Designing an antibody Fv against leucine--tRNA ligase

Target, leucine--tRNA ligase (possibly a single domain): QASERVILHCAEYEDAVATLSIMLAPMAPHIASEIWKGLSHIPNKLCTHHRWDLDVLQQPWPTVDPEYLQQPDIVDMTVLINNKFCGKVGVPQQVARDAEVIRELVLQSKLGSEYLQGRTITKFFLSPRTALVNFLVQE

Starting Fv: VH: EVQLVQSGAEVKKPGESLRISCKGSGYSFTDYIITWVRQMPGKGLEWMGRIIPKILVTNYSPSFQGHVTISADKSISTAYLQWSSLKASDTAMYYCARDREEFGPGFGYWGQGTLVTVSS VL: DIQMTQSPSSLSASVGDRVTITCRASQSIEDELNWYQQKPGKAPKLLIYAASNLQSGVPSRFSGSGSGTDFTLTISSLQPEDFATYYCQQEYGVGRYTFGQGTKVEIK

Here is the predicted structure of the unmutated complex.
């Protein structure tokens, strides 16, 4: 998909592969060294916190960015079916404005399996300001 | 003219219950969100939560979830903020507010505020 | 929750001064930022909605700008009635809103 090509050319992907190589090194040093060697020769480095001039075994052990240790921020989305309140589904705030993600999260929830399974959804509306989703379904 | 008129000041003791009100007039009450905002003495504004009166659905700030109850009575165009057991830390000014336009951006109309004092 | 940080916390200015207040969001909120004015003992008053739109009845000396994470409220020529506390407030959070901590504007 298109996102795979973008991932190959971004700082997050470069950092992820570098970090995995560092973590792999104690268990498979030859493989990790070869991966690192390949990475270190790519021009225009996006990540500047790695010592690309040094071997993989000379890198410090990775630490977790404190931002990723924070608890998920869950928002209760109100679910309507044919304009009638059906229940609430907790979703991560980070995806709460993404209509396609929210539609799927609700369909996979207990509420979705109980009330939406096997029904034809004709329209779906997401309203971020009201924290509402509305599934119009065939009778 | 759109107006939000809140109930009068309250002086209470810790552990007592309280319900304060916000009556909307001059508009279709059920078409707009009602929001509650706390302001502790000398402090800034804190969003507490809101209600969608048409369907009586609420959302709360995590800081207030489980500490207050927001409700409404559509027949008298009134929203409520309620405590089952007040604490001294609930001493504050409480405002209700309405959307600038139906589900649109901004809190365009505000009540006059209700001062709640909780002391022994 | 999306944190809103205002700067400065307070300022002193003279009538006629240009005043600039900033608000920074902890993540992008696009243009879903409102500004309010509050005078002592009074309810807040909406000034600017959706980052840059002037609310009806608000003097044109008030303006808002910015998008994403950085927003600015500007008073082009401060008047005596503008001494107040100013709050930003985001509406990007789904079902959740937050205010900045406020900026008090005082007469010099």
């Amino acid at each position: 998909q298109a996102s795979e090509r973008v991932i190959l050319h971004c700082a997050e992907y470069e950092d992820a592969v570098a970090t995995l190589s560092i973590m792999l090194a104690p268990m498979a040093p030859h493989i990790a060294s070869e991966i690192w060697k390949g990475l270190s020769h790519i021009p225009n480095k996006l990540c500047t916190h790695h010592r690309w001039d040094l071997d993989v075994l000379q890198q410090p052990w990775p630490t977790v960015d404190p931002e990723y240790l924070q608890q998920p921020d869950i928002v209760d989305m109100t679910v309507l079916i044919n304009n009638k309140f059906c229940g609430k589904v907790g979703v991560p705030q980070q995806v709460a404005r993404d209509a396609e993600v929210i539609r799927e999260l609700v369909l996979q929830s207990k509420l979705g399996s109980e009330y939406l399974q096997g029904r034809t959804i004709t329209k779906f509306f997401l309203s971020p300001r009201t924290a509402l989703v509305n599934f119009l379904v065939q009778e | 003219e759109v107006q939000l008129v809140q109930s009068g000041a309250e002086v209470k003791k810790p552990g007592e219950s309280l319900r304060i009100s916000c009556k909307g007039s001059g508009y279709s009450f059920t078409d707009y969100i009602i929001t509650w905002v706390r302001q502790m003495p000398g402090k800034g504004l804190e969003w507490m939560g809101r209600i969608i009166p048409k369907i009586l659905v609420t959302n709360y700030s995590p800081s207030f979830q489980g500490h207050v109850t927001i409700s409404a009575d559509k027949s008298i165009s009134t929203a409520y903020l309620q405590w089952s057991s007040l604490k001294a830390s609930d001493t504050a000014m409480y405002y209700c507010a309405r959307d600038r336009e139906e589900f649109g951006p901004g809190f365009g109309y505000w009540g006059q505020g209700t001062l709640v004092t909780v002391s022994s | 929750d999306i944190q809103m940080t205002q700067s400065p916390s307070s300022l002193s200015a003279s009538v006629g001064d240009r005043v600039t207040i900033t608000c920074r969001a902890s993540q992008s909120i696009e243009d879903e930022l409102n500004w309010y004015q509050q005078k002592p003992g009074k309810a807040p008053k909406l000034l600017i909605y959706a980052a840059s739109n002037l609310q009806s009845g608000v003097p044109s000396r008030f303006s808002g700008s910015g998008s994403g994470t950085d927003f600015t409220l500007t008073i082009s020529s401060l008047q005596p009635e503008d001494f107040a506390t100013y709050y930003c407030q985001q509406e990007y959070g789904v079902g959740r809103y937050t205010f900045g901590q406020g900026t008090k504007v005082e007469i010099k």

The target site combines strand residues (Ile74 to Thr78, Leu80, Phe85, Lys88, Ser127, Ala131, Leu132), helical residues (Gln93, Ala96, Pro128 to Thr130) and the loop residues Asp73 and Arg97. Numbering runs sequentially along each chain. Every structure and binding outcome here is computed, and nothing has been measured. Each variant is made from the current lead, initially the starting Fv, and compared with it.

1. Is light-chain glutamate 91 to lysine likely to improve, impair or maintain binding? Result: It likely impairs it greatly. This CDR-L3 glutamate forms a salt bridge with target Arg129, and the variant has no reliable pose. Lysine presumably turns attraction into repulsion.

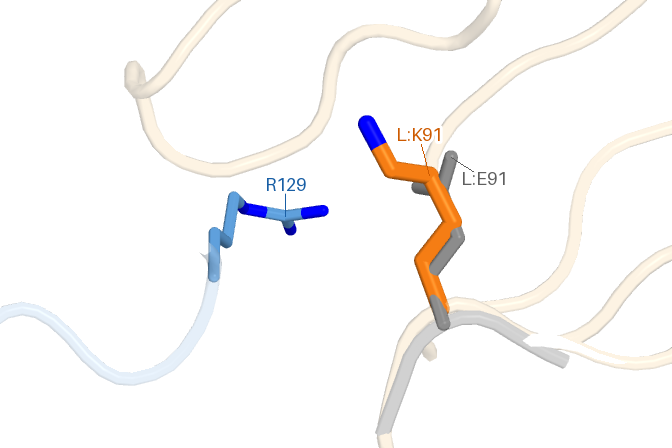
Light-chain glutamate 91 to lysine beside target Arg129, with the old side chain gray, the new one orange and the target blue. In every panel, a dashed line is a polar contact in that particular model; the description keeps to bonds found in a majority of the models.

2. With heavy-chain isoleucine 52 to tyrosine, does the Fv hold on as well as before? Result: No, it is predicted to hold less well. The CDR-H2 isoleucine rests against target Thr130 and Leu132. The variant cannot be placed confidently, perhaps because the ring is too large for that spot.

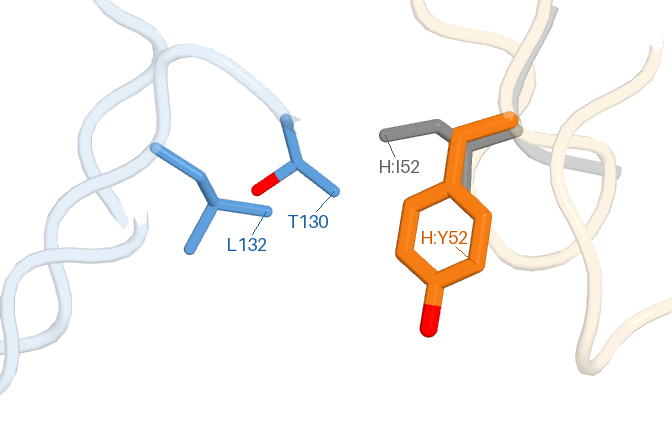
Heavy-chain isoleucine 52 to tyrosine, with target Thr130 and Leu132.

3. What does heavy-chain isoleucine 33 to serine do? Result: Nothing notable; predicted binding holds steady. This CDR-H1 position stops touching target Thr130, and heavy-chain Arg50 loses its hydrogen bond to that residue's backbone. A new backbone hydrogen bond between light-chain Gly95 and target Pro128 may compensate. The lead keeps isoleucine.

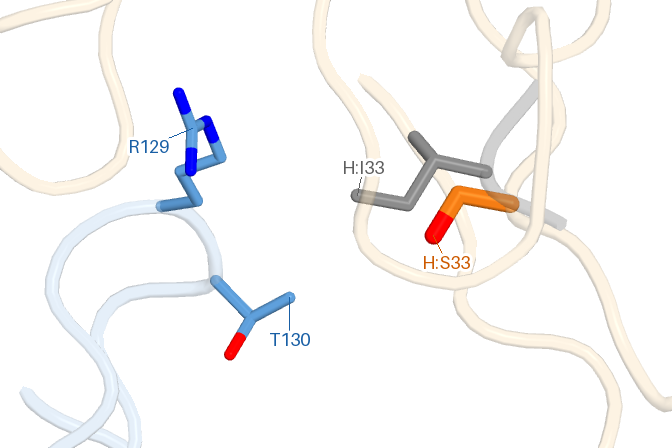
Heavy-chain isoleucine 33 to serine, with target Arg129 and Thr130.

4. Is binding gained or reduced with light-chain glycine 93 to phenylalanine? Result: Sharply reduced, by prediction. The CDR-L3 glycine only grazes target Gln93, and the variant yields no trustworthy pose. A light contact need not mean there is room for a ring.

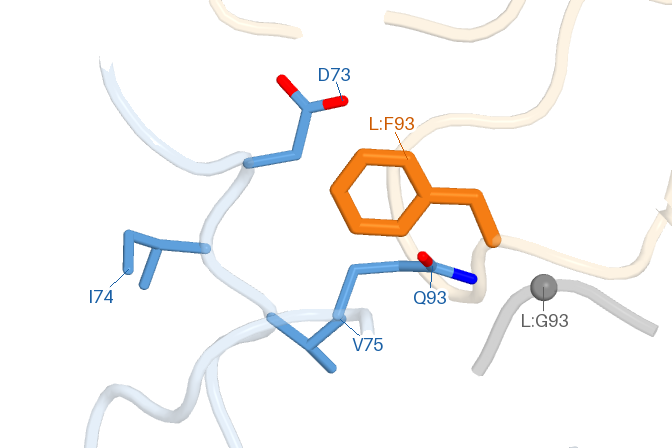
Light-chain glycine 93 to phenylalanine, with target Asp73, Ile74, Val75 and Gln93.

5. Is binding lost with heavy-chain threonine 58 to tryptophan? Result: Yes, modelled binding declines. This CDR-H2 residue hydrogen-bonds to target Lys88 through its backbone. Tryptophan could in principle do the same, but its bulk may disturb the local shape, and the variant's pose is uncertain.

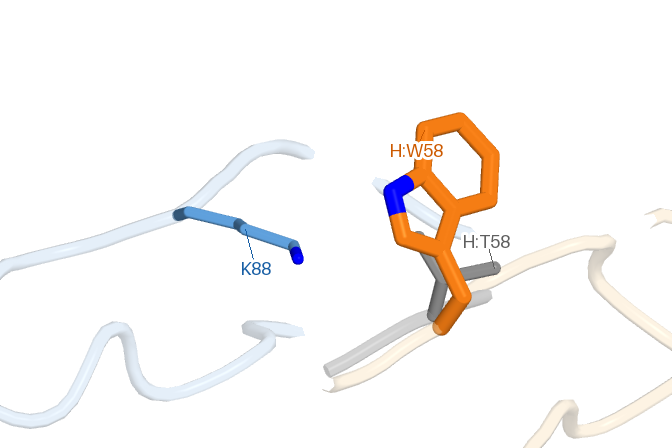
Heavy-chain threonine 58 to tryptophan, with target Lys88.

6. Is heavy-chain glycine 104 to phenylalanine predicted to strengthen or weaken binding? Result: To weaken it. The glycine just brushes target Arg129, and no dependable pose emerges for the variant. CDR-H3 may need the backbone angles that glycine allows.

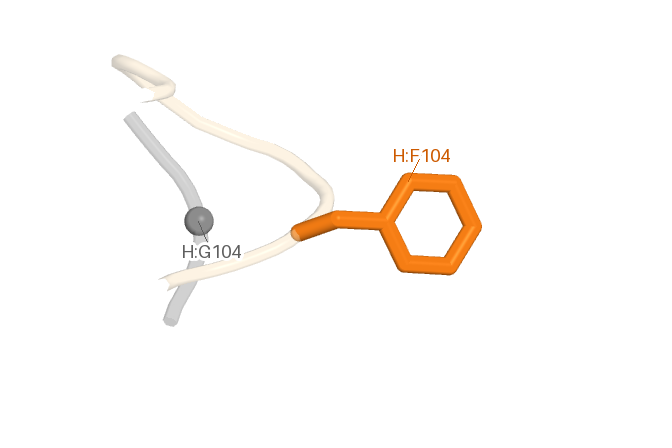
Heavy-chain glycine 104 to phenylalanine, with no target residue near enough to draw.

7. Does light-chain valine 94 to isoleucine improve, impair or maintain binding? Result: It likely impairs it. This CDR-L3 valine nestles among target Met77, Ala96, Arg97, Pro128 and Ala131, while its backbone hydrogen-bonds to target Gln93. Isoleucine leaves the pose unresolved, suggesting a pocket too snug for another carbon.

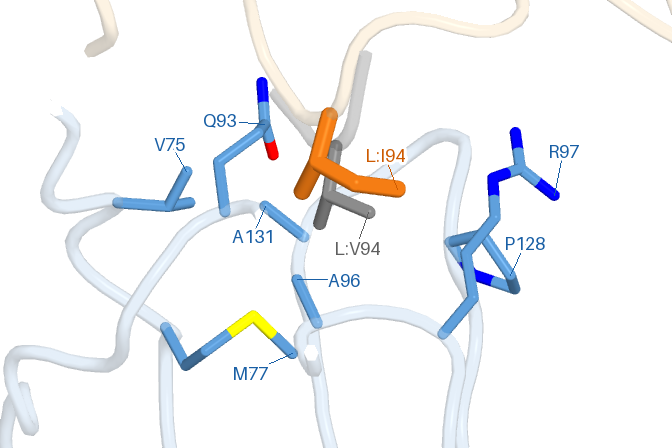
Light-chain valine 94 to isoleucine, with target Val75, Met77, Gln93, Ala96, Arg97, Pro128 and Ala131.

8. Does the light-chain glycine 93 to threonine variant hold on as well as the lead? Result: No, its predicted hold is weaker. The glancing contact with target Gln93 gives way to an uncertain pose. The penalty is milder than phenylalanine's, but even a small side chain seems unwelcome.

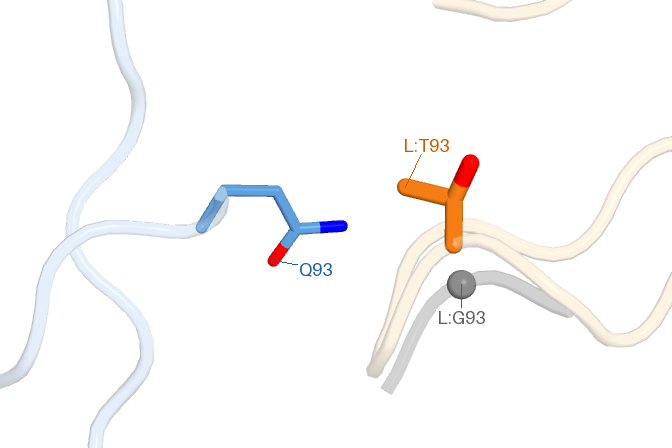
Light-chain glycine 93 to threonine, with target Gln93.

9. What does light-chain glycine 93 to arginine do? Result: It greatly weakens predicted binding. Where glycine skims target Gln93, a long, flexible, charged side chain gives no reliable pose either. The difficulty evidently extends beyond rigid rings.

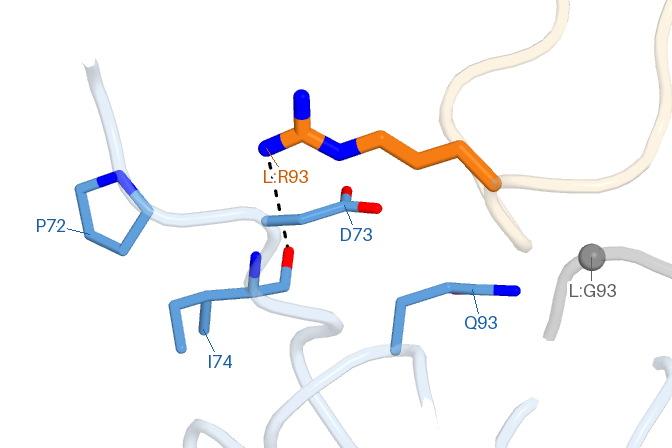
Light-chain glycine 93 to arginine, with target Pro72, Asp73, Ile74 and Gln93.

10. Is binding gained or reduced with heavy-chain glutamate 102 to isoleucine? Result: Gained, in the prediction. Neither side chain at this CDR-H3 position touches the target consistently, so the contacts offer no direct explanation. Elsewhere, heavy-chain Ile55 now meets target Phe85 and light-chain Glu91 lies against target Arg129, while heavy-chain Arg50 loses its hydrogen bond to that arginine's backbone. This variant becomes the current lead.

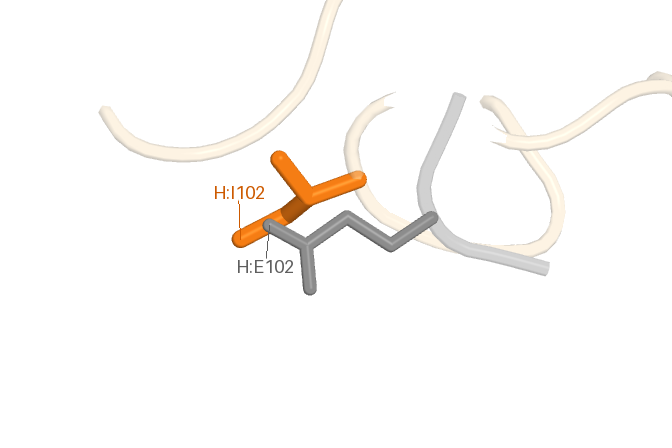
Heavy-chain glutamate 102 to isoleucine, with no target residue near enough to draw.

11. Is binding lost with light-chain glycine 93 to leucine? Result: Yes, predicted binding falls steeply. Glycine's faint touch on target Gln93 again gives way to a doubtful pose. Aromatic, polar, charged and aliphatic replacements all fare worse, which points to limited space or a need for glycine's backbone freedom.

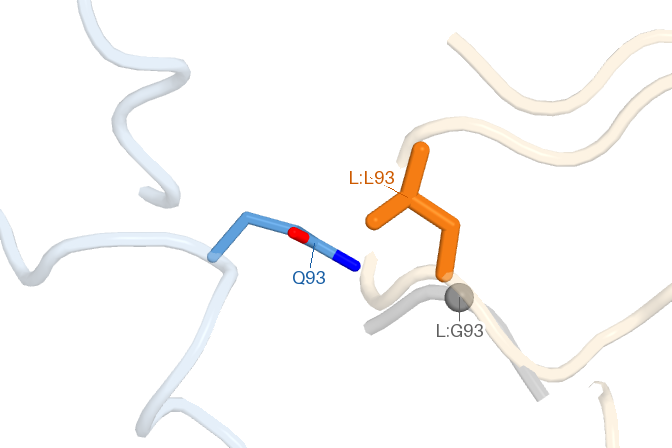
Light-chain glycine 93 to leucine, with target Gln93.

12. Is light-chain arginine 96 to asparagine predicted to strengthen or weaken binding? Result: To weaken it greatly. This CDR-L3 arginine forms a salt bridge with target Asp73 and a hydrogen bond to the backbone of target Ile74. The variant has no convincing pose, probably because asparagine lacks both the charge and the reach.

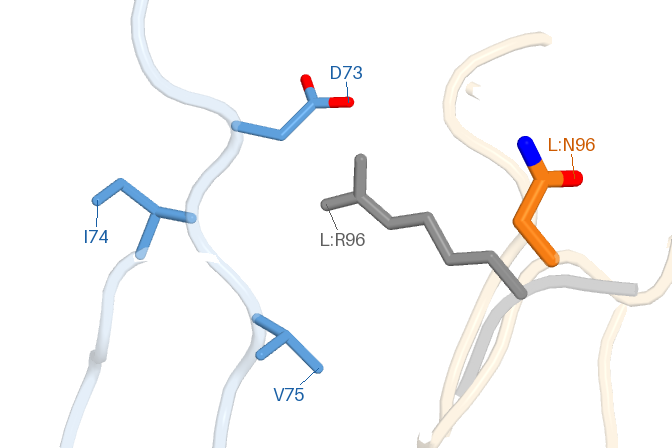
Light-chain arginine 96 to asparagine, laid onto the earlier design's pose, with target Asp73, Ile74 and Val75.

13. Does heavy-chain glycine 106 to arginine improve, impair or maintain binding? Result: It likely impairs it severely. The CDR-H3 glycine sits at the fringe of target Arg129, and the variant cannot be positioned with confidence. Crowding, charge repulsion or both could be responsible.

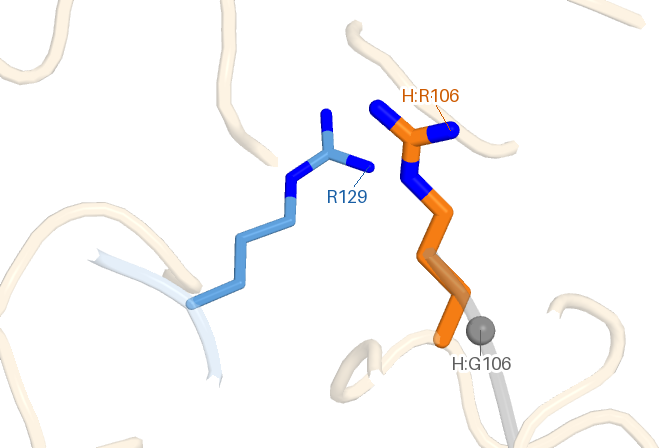
Heavy-chain glycine 106 to arginine, with target Arg129.

14. With light-chain tyrosine 97 to phenylalanine, does the Fv hold on as well as before? Result: Yes, and it is predicted to hold better. The CDR-L3 tyrosine hydrogen-bonds to the backbone of target Arg129, whereas phenylalanine packs against that residue. Heavy-chain Arg50 regains its bond to the same backbone, and heavy-chain Phe103 contacts target Thr130. Light-chain Glu91 and Val94 lose packing with target Arg129 and Val75, respectively. Removing the hydroxyl may let the ring settle more comfortably. The mutation joins the current lead.

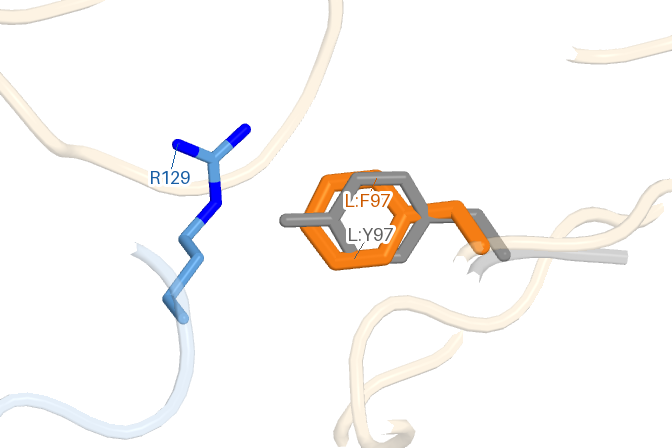
Light-chain tyrosine 97 to phenylalanine, with target Arg129.

15. What does heavy-chain phenylalanine 107 to valine do? Result: It weakens modelled binding. The CDR-H3 ring scarcely reaches target Arg129, and valine makes no lasting target contact. Light-chain Val94 gains a backbone hydrogen bond to target Gln93, but target Arg129 loses its salt bridge with heavy-chain Asp99 and its packing with light-chain Phe97. The ring may brace these neighbours.

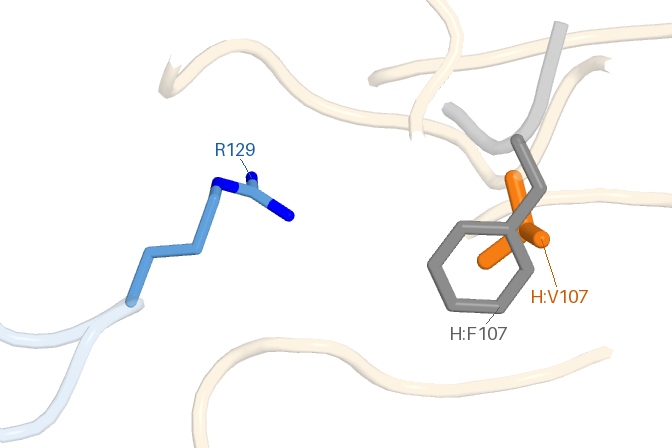
Heavy-chain phenylalanine 107 to valine, with target Arg129.

16. Is binding gained or reduced with light-chain glycine 95 to leucine? Result: Gained, by a large predicted margin. The CDR-L3 glycine only skirts target Val75, Pro128 and Ala131. Leucine presses against Val75 and Ala131, apparently filling a hydrophobic gap, and light-chain Glu91 packs against target Arg129 again. The gain comes although heavy-chain Arg50 loses its backbone bond to target Arg129 and its packing with target Thr130, and light-chain Val94 leaves target Met77. This variant becomes the current lead.

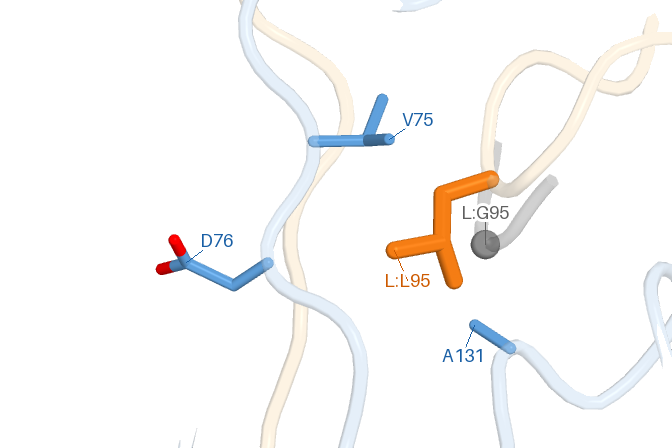
Light-chain glycine 95 to leucine, with target Val75, Asp76 and Ala131.

17. Is binding lost with light-chain glutamate 91 to tryptophan? Result: Yes, the computed decline is large. Tryptophan still lies against target Arg129 but cannot keep the salt bridge. That arginine gains a bridge with light-chain Glu32, yet loses one with heavy-chain Asp99 and a hydrogen bond to the heavy-chain Gly104 backbone. Together with the lysine variant, this suggests that position 91 needs its negative charge. The lead is unchanged.

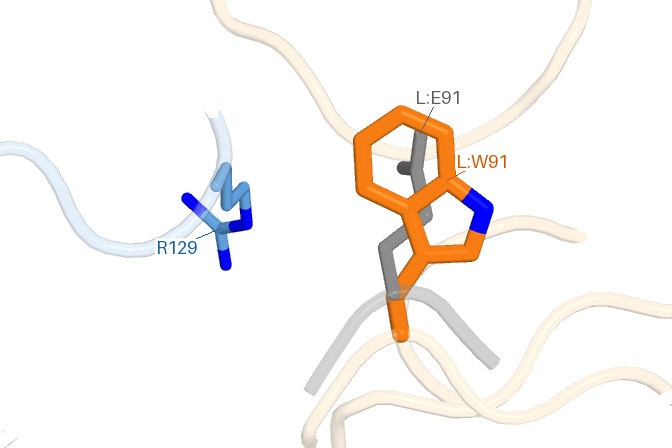
Light-chain glutamate 91 to tryptophan, with target Arg129.

The best design overall is variant 16, which carries heavy-chain glutamate 102 to isoleucine, light-chain tyrosine 97 to phenylalanine and light-chain glycine 95 to leucine. It is predicted to bind far better than the starting Fv, with a confidently modelled interface.

Final Fv: VH: EVQLVQSGAEVKKPGESLRISCKGSGYSFTDYIITWVRQMPGKGLEWMGRIIPKILVTNYSPSFQGHVTISADKSISTAYLQWSSLKASDTAMYYCARDREIFGPGFGYWGQGTLVTVSS VL: DIQMTQSPSSLSASVGDRVTITCRASQSIEDELNWYQQKPGKAPKLLIYAASNLQSGVPSRFSGSGSGTDFTLTISSLQPEDFATYYCQQEYGVLRFTFGQGTKVEIK

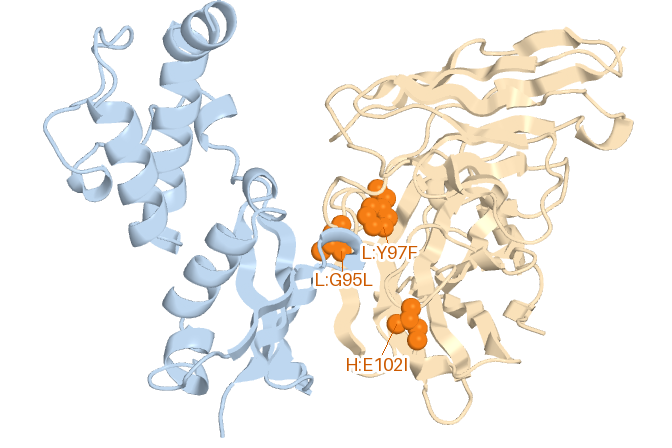
The whole final complex, with the target pale blue, the Fv pale orange and the side chains that differ from the start as orange spheres.

What, then, does this target want? The predictions favor acidic partners for target Arg129, namely light-chain Glu91 and heavy-chain Asp99, with light-chain Phe97 alongside and heavy-chain Phe107 in apparent support. Light-chain Arg96 supplies a long, positive partner for target Asp73, and light-chain Glu32 pairs with target Arg97.

They also favor closely fitted hydrophobic side chains: light-chain Leu95 against target Val75 and Ala131, light-chain Val94 among target Ala96, Pro128 and Ala131, and heavy-chain Ile52 against target Leu132. Heavy-chain Ile55 and Val57 cover target Phe85. Heavy-chain position 102 does better with isoleucine than glutamate, for unclear reasons, while heavy-chain position 33 tolerates serine.

The predictions argue against removing the charges at light-chain 91 and 96, adding bulk at light-chain 94 or heavy-chain 52 and 58, and replacing light-chain Gly93. Large side chains in place of heavy-chain Gly104 and Gly106 are also disfavored. Of the glycines tested, only light-chain 95, facing a hydrophobic patch, rewards being filled.